Designing an antibody Fv against a bacterial glyoxalase-like domain-containing protein

The target sequence: MTQVARRMGAVFVDRCSQSWIVRDPDGNFWILPSAADGWRRRQPYDADKSDHLEPVPAHYRTMLGLPF

The starting antibody: VH: QVQLVQSGAEVKKPGESVKVSCKASGYISTSALFHWVRQAPGQGLEWMGWIRPVSGLTQYNEKFKGRVTITADKSTSTAYMELSSLRSEDTAVYYCARALLYLDYWGQGTTVTVSS VL: DIQMTQSPSSLSASVGDRVTITCKASQNVYKYLAWYQQKPGKAPKLLISSASSLQSGVPSRFSGSGSGTDFTLTISSLQPEDFATYFCQQYQEEPMTFGQGTKVEIK

Co-folded model of the target and the binder:
Amino acid sequence: MTQVARRMGAVFVDRCSQSWIVRDPDGNFWILPSAADGWRRRQPYDADKSDHLEPVPAHYRTMLGLPF
Amino acid sequence: QVQLVQSGAEVKKPGESVKVSCKASGYISTSALFHWVRQAPGQGLEWMGWIRPVSGLTQYNEKFKGRVTITADKSTSTAYMELSSLRSEDTAVYYCARALLYLDYWGQGTTVTVSS
Amino acid sequence: DIQMTQSPSSLSASVGDRVTITCKASQNVYKYLAWYQQKPGKAPKLLISSASSLQSGVPSRFSGSGSGTDFTLTISSLQPEDFATYFCQQYQEEPMTFGQGTKVEIK
């Protein structure tokens, strides 16, 4: 496992809120509002709700404009 | 409660273009994508591409890249798919779908017939 | 591109039968697989996401299993409204691709 792989984040869908959820490389969870600059406008997401998350394929990072 | 309503059937000649519309109504997240999927008669489903309305970002299946253009009007919750240089093998039902990930809301389909 | 191959292409069954449809991916798609039902003249309807997650409002007689390259849709007791064509679809990578379909007909 390289250091680059350790720093990769992940993308999820919260089916309850129909929202994009992002786990950053530091392990923090964020909910993205419905906006073109959603990452800049991100809000903390309650990680206790991780049972509602469906992981998505990695190629969605580009679509969401994630810095990682 | 979510509804996707597509424009009516089209009959075209080879070499022409077609533009299909898809209007979403009901409680659907504006974060969701519009996808376009087609189905030739008696055949399976073929993904054409998507647009993210909030950003205008698109992705296309390379099979259609150069012939397909997907656009959206966020203010009317409407997406459009234009397919140019039509051939007889483009005869199909064209569906729009909205989803964050997999295709959970579908339009009724638009039949496009290309014949000489 | 990832090829999706369904088996069988069609089958005949009676109300009450257990029906099993398989879907094989040409490459690992992990659990990024969906199942759809399509009735004649209608758009597809999503039944299952993430290989095994049943969508809201879908009857519990439908179930999905598998991961990687081999996936199964099962209908435990076929009902009259289940006669339709079923498609698997991978969303691991673009282009998203569908199986060729399995038509379930009344015997």

Antibody residues are marked HC for the heavy chain or LC for the light chain, and unmarked residues belong to the target. Numbering is sequential along each chain and follows no antibody scheme.

The site includes strand residues Val13, Gln18, Trp20 and Glu54, loop residues Ser34 to Ala36, Val56 and Pro57, and helical residues His59, Tyr60 and Met63. At the start, CDR-H1 hydrogen-bonds to Gln18, Trp20 and Ser34, CDR-H2 covers Ala35, Ala36 and Met63, CDR-H3 stretches from Val13 to Glu54 and Tyr60, and the light chain meets Pro57 and its neighbours. Every structure and every change in binding described here comes from computation, and none has been measured.

1. What happens with LC Q92W, in CDR-L3? It is predicted to be harmful relative to the starting design. The glutamine only grazes Pro57 and His59, whereas the tryptophan rests against Pro57, and HC Arg98 gains a hydrogen bond to Gln18. But LC Tyr91 loses its own contact with Pro57, so the new ring may merely displace a useful one.

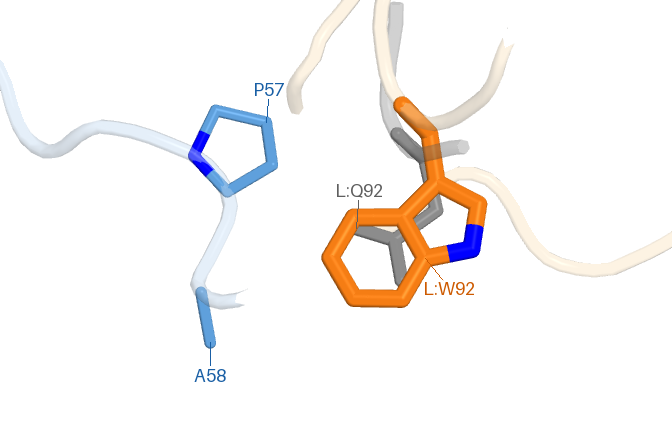
LC Q92W beside Pro57 and Ala58, with the old side chain in gray, the new one in orange and target residues in blue. The close-ups each come from a single predicted structure, whose polar contacts are dashed; the description keeps to bonds found in a majority of the models.

2. How does HC L101Y fare in CDR-H3? The mutation is predicted to destabilize the complex. Leucine lies against both Val56 and Tyr60, while tyrosine keeps only Tyr60. A flat, rigid ring probably suits this spot less well than a branched aliphatic side chain, and the starting design remains the running best.

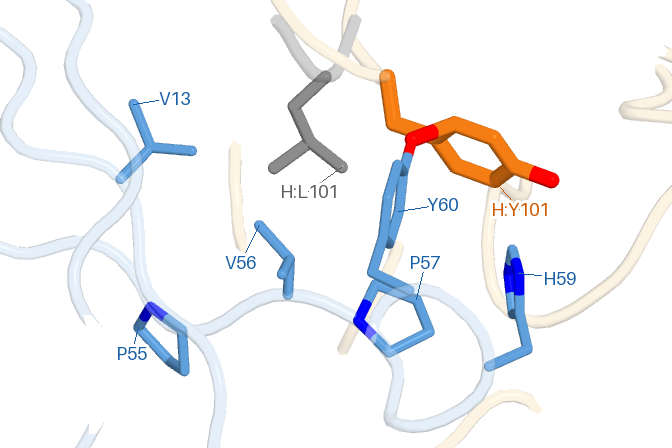
HC L101Y with Val56, Tyr60 and neighbouring target residues.

3. What does HC L33F do in CDR-H1? It is predicted to be helpful, and it becomes the running best. Leucine reaches only Met63, but phenylalanine also meets Trp20 and Tyr60. The larger ring seems to fill an aromatic, nonpolar patch well enough to outweigh the contacts that HC Arg52 and HC Leu57 lose with Met63.

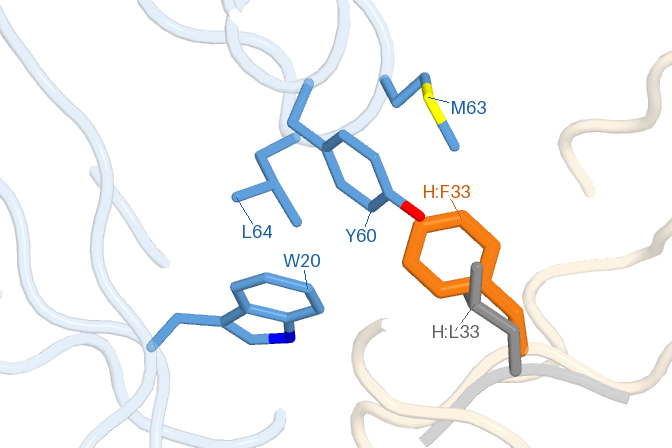
HC L33F among Trp20, Tyr60, Met63 and Leu64.

4. What about HC S29R, earlier in the same loop? This is predicted to be harmless but no improvement, and it is not kept. In the running best the serine just brushes Gln18 and Ser34, and arginine is equally loose beside Gln18 and Ser19. The added charge apparently finds no partner.

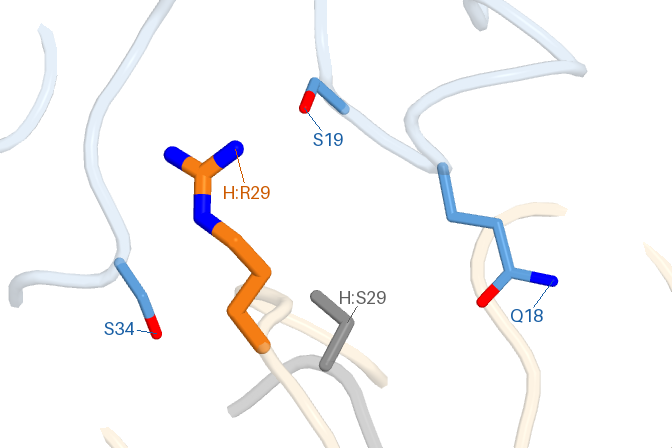
HC S29R near Gln18, Ser19 and Ser34.

5. How do HC S31A and HC F33I work together? The pair is predicted to be harmful and is dropped. Alanine hydrogen-bonds to Trp20 and Ser34 through its backbone, but cannot make the serine's side-chain bond to Trp20. Isoleucine keeps Trp20 and Met63 and gives up Tyr60, while HC Leu57 returns to Met63. Either loss could account for the result.

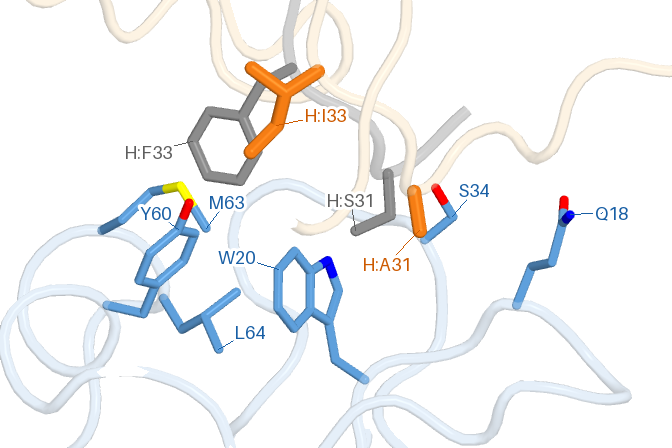
HC F33I and HC S31A with Trp20, Ser34, Tyr60 and Met63.

6. What follows from HC S31N with HC S55T, the latter in CDR-H2? Together they are predicted to stabilize the complex, and both join the running best. Asparagine keeps the backbone hydrogen bond to Trp20 and trades the serine's side-chain bond and Ser34 contact for a fit against Trp20 and a bond to the Gln18 backbone. Threonine sits against Ala36, as serine did. The longer reach of the amide is a plausible benefit, but neither mutation is tested alone.

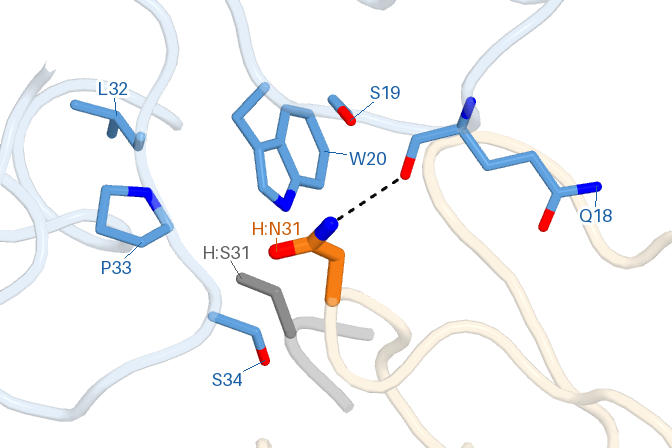
HC S31N with Gln18, Trp20 and Ser34.

7. Does HC L103E, in CDR-H3, make a difference? It is predicted to be harmful, so the leucine stays. Neither side chain has a lasting contact with the target, though HC Asn31 picks up Ser34 and LC Glu94 lets go of His59. The contacts offer no clear explanation; perhaps the charge unsettles the loop.

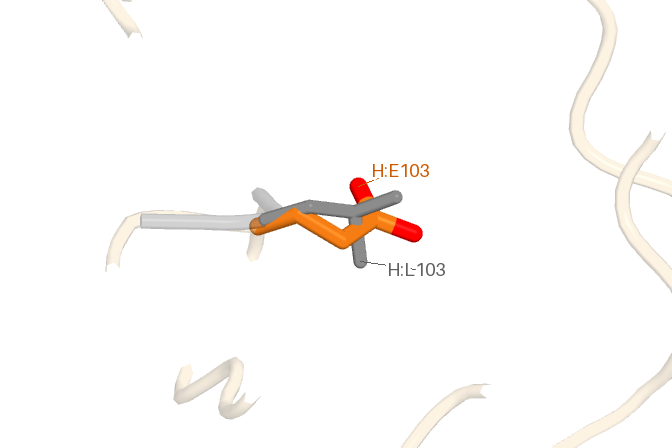
HC L103E, with no target residue close enough to be drawn.

8. What comes of combining HC T30I and HC Y102R? They are predicted to destabilize the complex severely and are discarded. Isoleucine still touches Ser34 but loses the threonine's hydrogen bonds to it, and HC Asn31 loses its bond to Gln18. Arginine replaces the tyrosine's hydrogen bond to Glu54 with a salt bridge, while LC Tyr32 and LC Ser49 gain bonds to the Val56 backbone and Glu54, respectively. Those gains seem not to cover the losses, although the blame cannot be divided between the mutations.

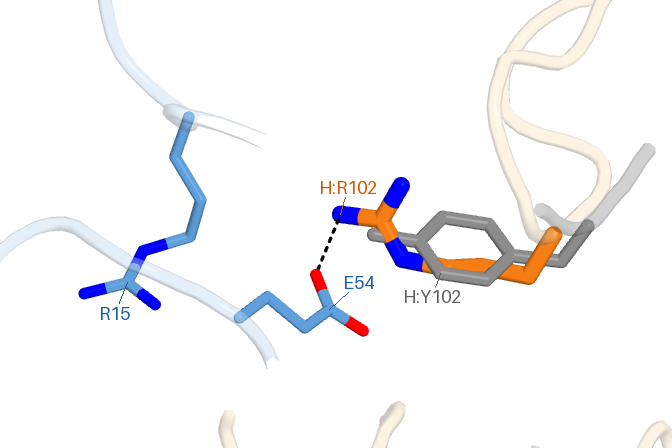
HC Y102R with Arg15 and Glu54.

9. How does HC L101F compare with the running best? It is predicted to be very harmful. Phenylalanine retains the leucine's current partners, Glu54, Val56 and Tyr60, and adds Val13. Elsewhere, HC Thr30 loses its backbone bond to Ser34, while HC Asn31 bonds to Ser34 and LC Tyr32 to Val56. The contacts alone do not explain so large a penalty, but together with round 2 it suggests that a ring is the wrong shape here, and leucine stays.

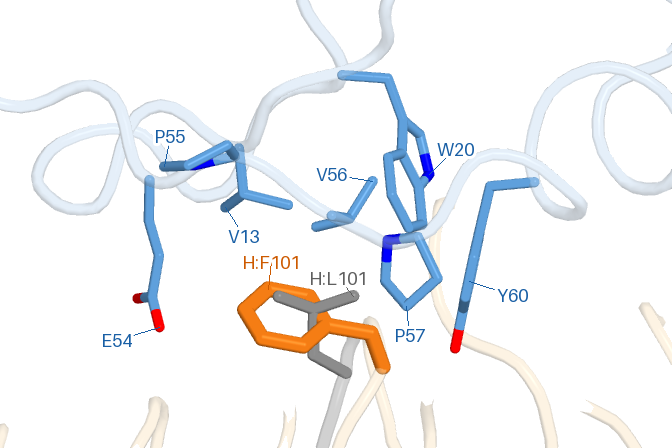
HC L101F among Val13, Glu54, Val56 and Tyr60.

10. What is the effect of HC F33Y with HC L101I? A large destabilization of the complex is predicted, and neither is kept. The tyrosine holds Trp20 and Met63, and the isoleucine holds Glu54 and Val56 and adds Val13. Both positions lose Tyr60, which may be the cost, though this round cannot separate them.

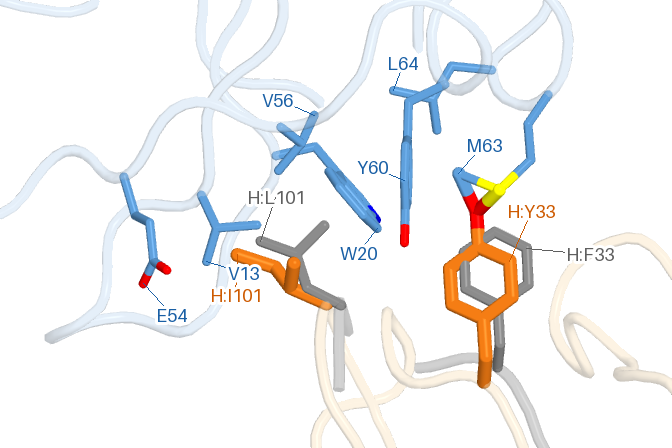
HC L101I and HC F33Y with Trp20, Val56, Tyr60 and Met63.

11. What about LC Q92D and LC E94D, both in CDR-L3? The pair is predicted to be harmless, with no gain, leaving the running best unchanged. LC Asp92 makes the same backbone hydrogen bond to His59 as the glutamine, a bond that needs no particular side chain. The shorter LC Asp94 hardly reaches His59, which suggests that the glutamate's contact there is worth little.

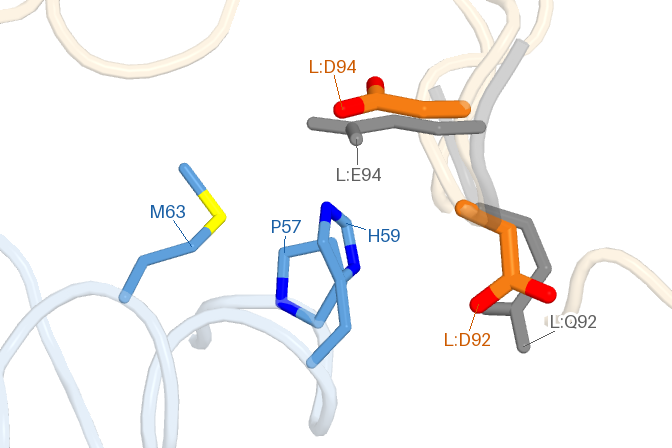
LC Q92D and LC E94D near Pro57, His59 and Met63.

12. What does HC Y102F do? It is predicted to be harmful, and tyrosine is retained. Phenylalanine still lies against Glu54 and also touches Arg15, but it has no hydroxyl to bond to the carboxylate. LC Glu94 loses His59 too. New hydrogen bonds from LC Ser49 to Glu54 and LC Tyr32 to Val56 apparently fail to compensate.

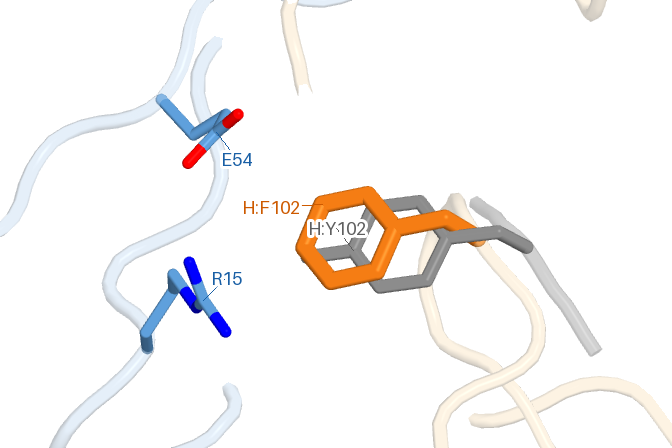
HC Y102F with Arg15 and Glu54.

13. How does HC F33Y behave alone? The prediction is that it strongly destabilizes the complex, so phenylalanine stays. Tyrosine again keeps Trp20 and Met63 and loses Tyr60, and among other shifts HC Asn31 loses its backbone bond to Trp20. The hydroxyl probably fits poorly in this nonpolar patch. This mutation could explain round 10 by itself, leaving the effect of HC L101I unknown.

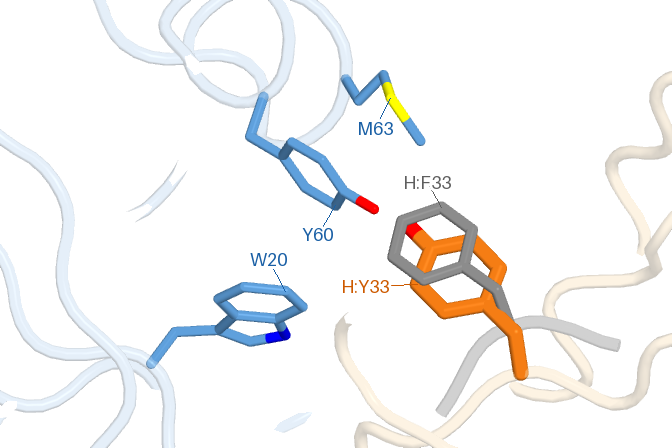
HC F33Y among Trp20, Tyr60 and Met63.

14. Where does HC Y102W lead? This mutation is predicted to be harmful and is set aside. Like phenylalanine, tryptophan touches Arg15 and Glu54 without making the tyrosine's hydrogen bond. LC Ser49 gains a bond to Arg15 and HC Asn31 one to Ser34, while LC Glu94 loses His59. Extra ring surface seems a poor substitute for a well-placed hydroxyl.

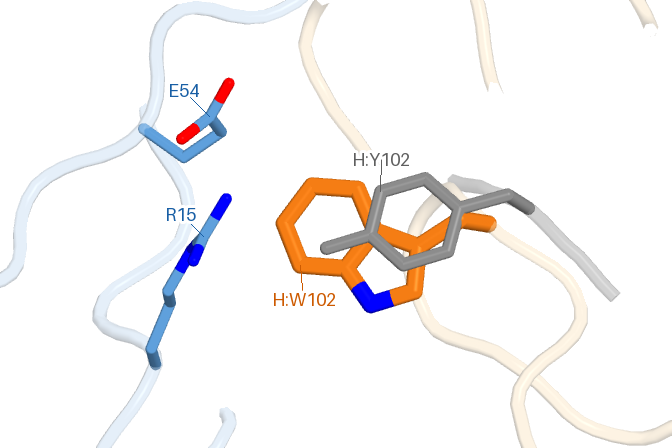
HC Y102W with Arg15 and Glu54.

15. What happens with LC E94S? It is predicted to stabilize the complex and becomes the running best. Serine scarcely meets His59, where the glutamate rested, but HC Trp50 now settles against His59 and Tyr60, and HC Arg52 bonds to the Met63 backbone. A small, uncharged residue may let CDR-H2 close on the helix. Aspartate, short but still charged, brought no gain as part of the pair in round 11.

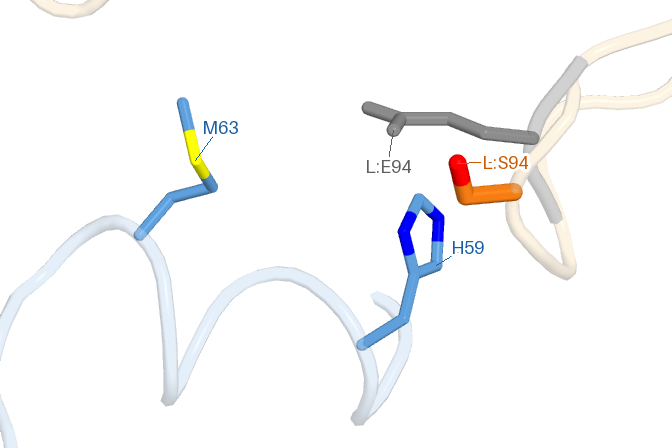
LC E94S near His59 and Met63.

The best design overall carries HC S31N, HC L33F, HC S55T and LC E94S. It is predicted to form a much more stable complex than the starting antibody, and its interface is modelled with confidence.

The final sequence: VH: QVQLVQSGAEVKKPGESVKVSCKASGYISTNAFFHWVRQAPGQGLEWMGWIRPVTGLTQYNEKFKGRVTITADKSTSTAYMELSSLRSEDTAVYYCARALLYLDYWGQGTTVTVSS VL: DIQMTQSPSSLSASVGDRVTITCKASQNVYKYLAWYQQKPGKAPKLLISSASSLQSGVPSRFSGSGSGTDFTLTISSLQPEDFATYFCQQYQESPMTFGQGTKVEIK

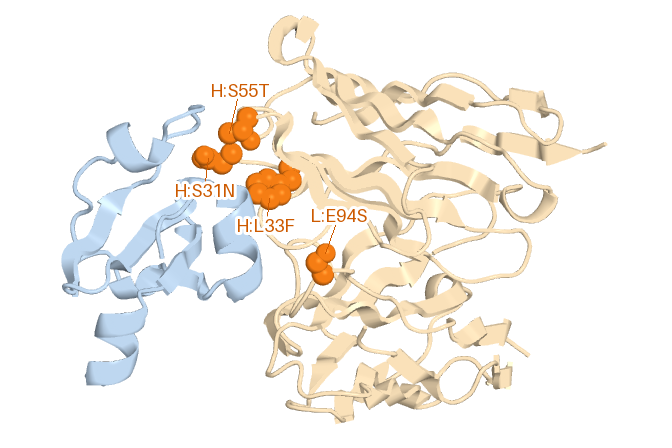
The final complex, with the target in pale blue, the antibody in pale orange and the side chains that differ from the start as orange spheres.

What does this target want from a binder? The predictions favor a nonpolar core around Tyr60, with phenylalanine at HC 33 spanning Trp20, Tyr60, Met63 and Leu64, and leucine at HC 101 against Val56 and Tyr60. Around that core they favor hydrogen bonds, from HC Tyr102 to Glu54, from HC Thr30 to Ser34, and from HC Asn31 to Gln18 and Trp20, although the evidence at HC 30 and HC 31 comes only from paired mutations, as does that for HC Thr55. A small neutral side chain at LC 94 appears to help HC Trp50 and HC Arg52 engage the helix.

The predictions argue against tyrosine at HC 33, aromatic rings at HC 101, rings without the hydroxyl at HC 102, tryptophan at LC 92 and glutamate at HC 103. Throughout, a side chain's fit appears to matter more than how many target residues it touches.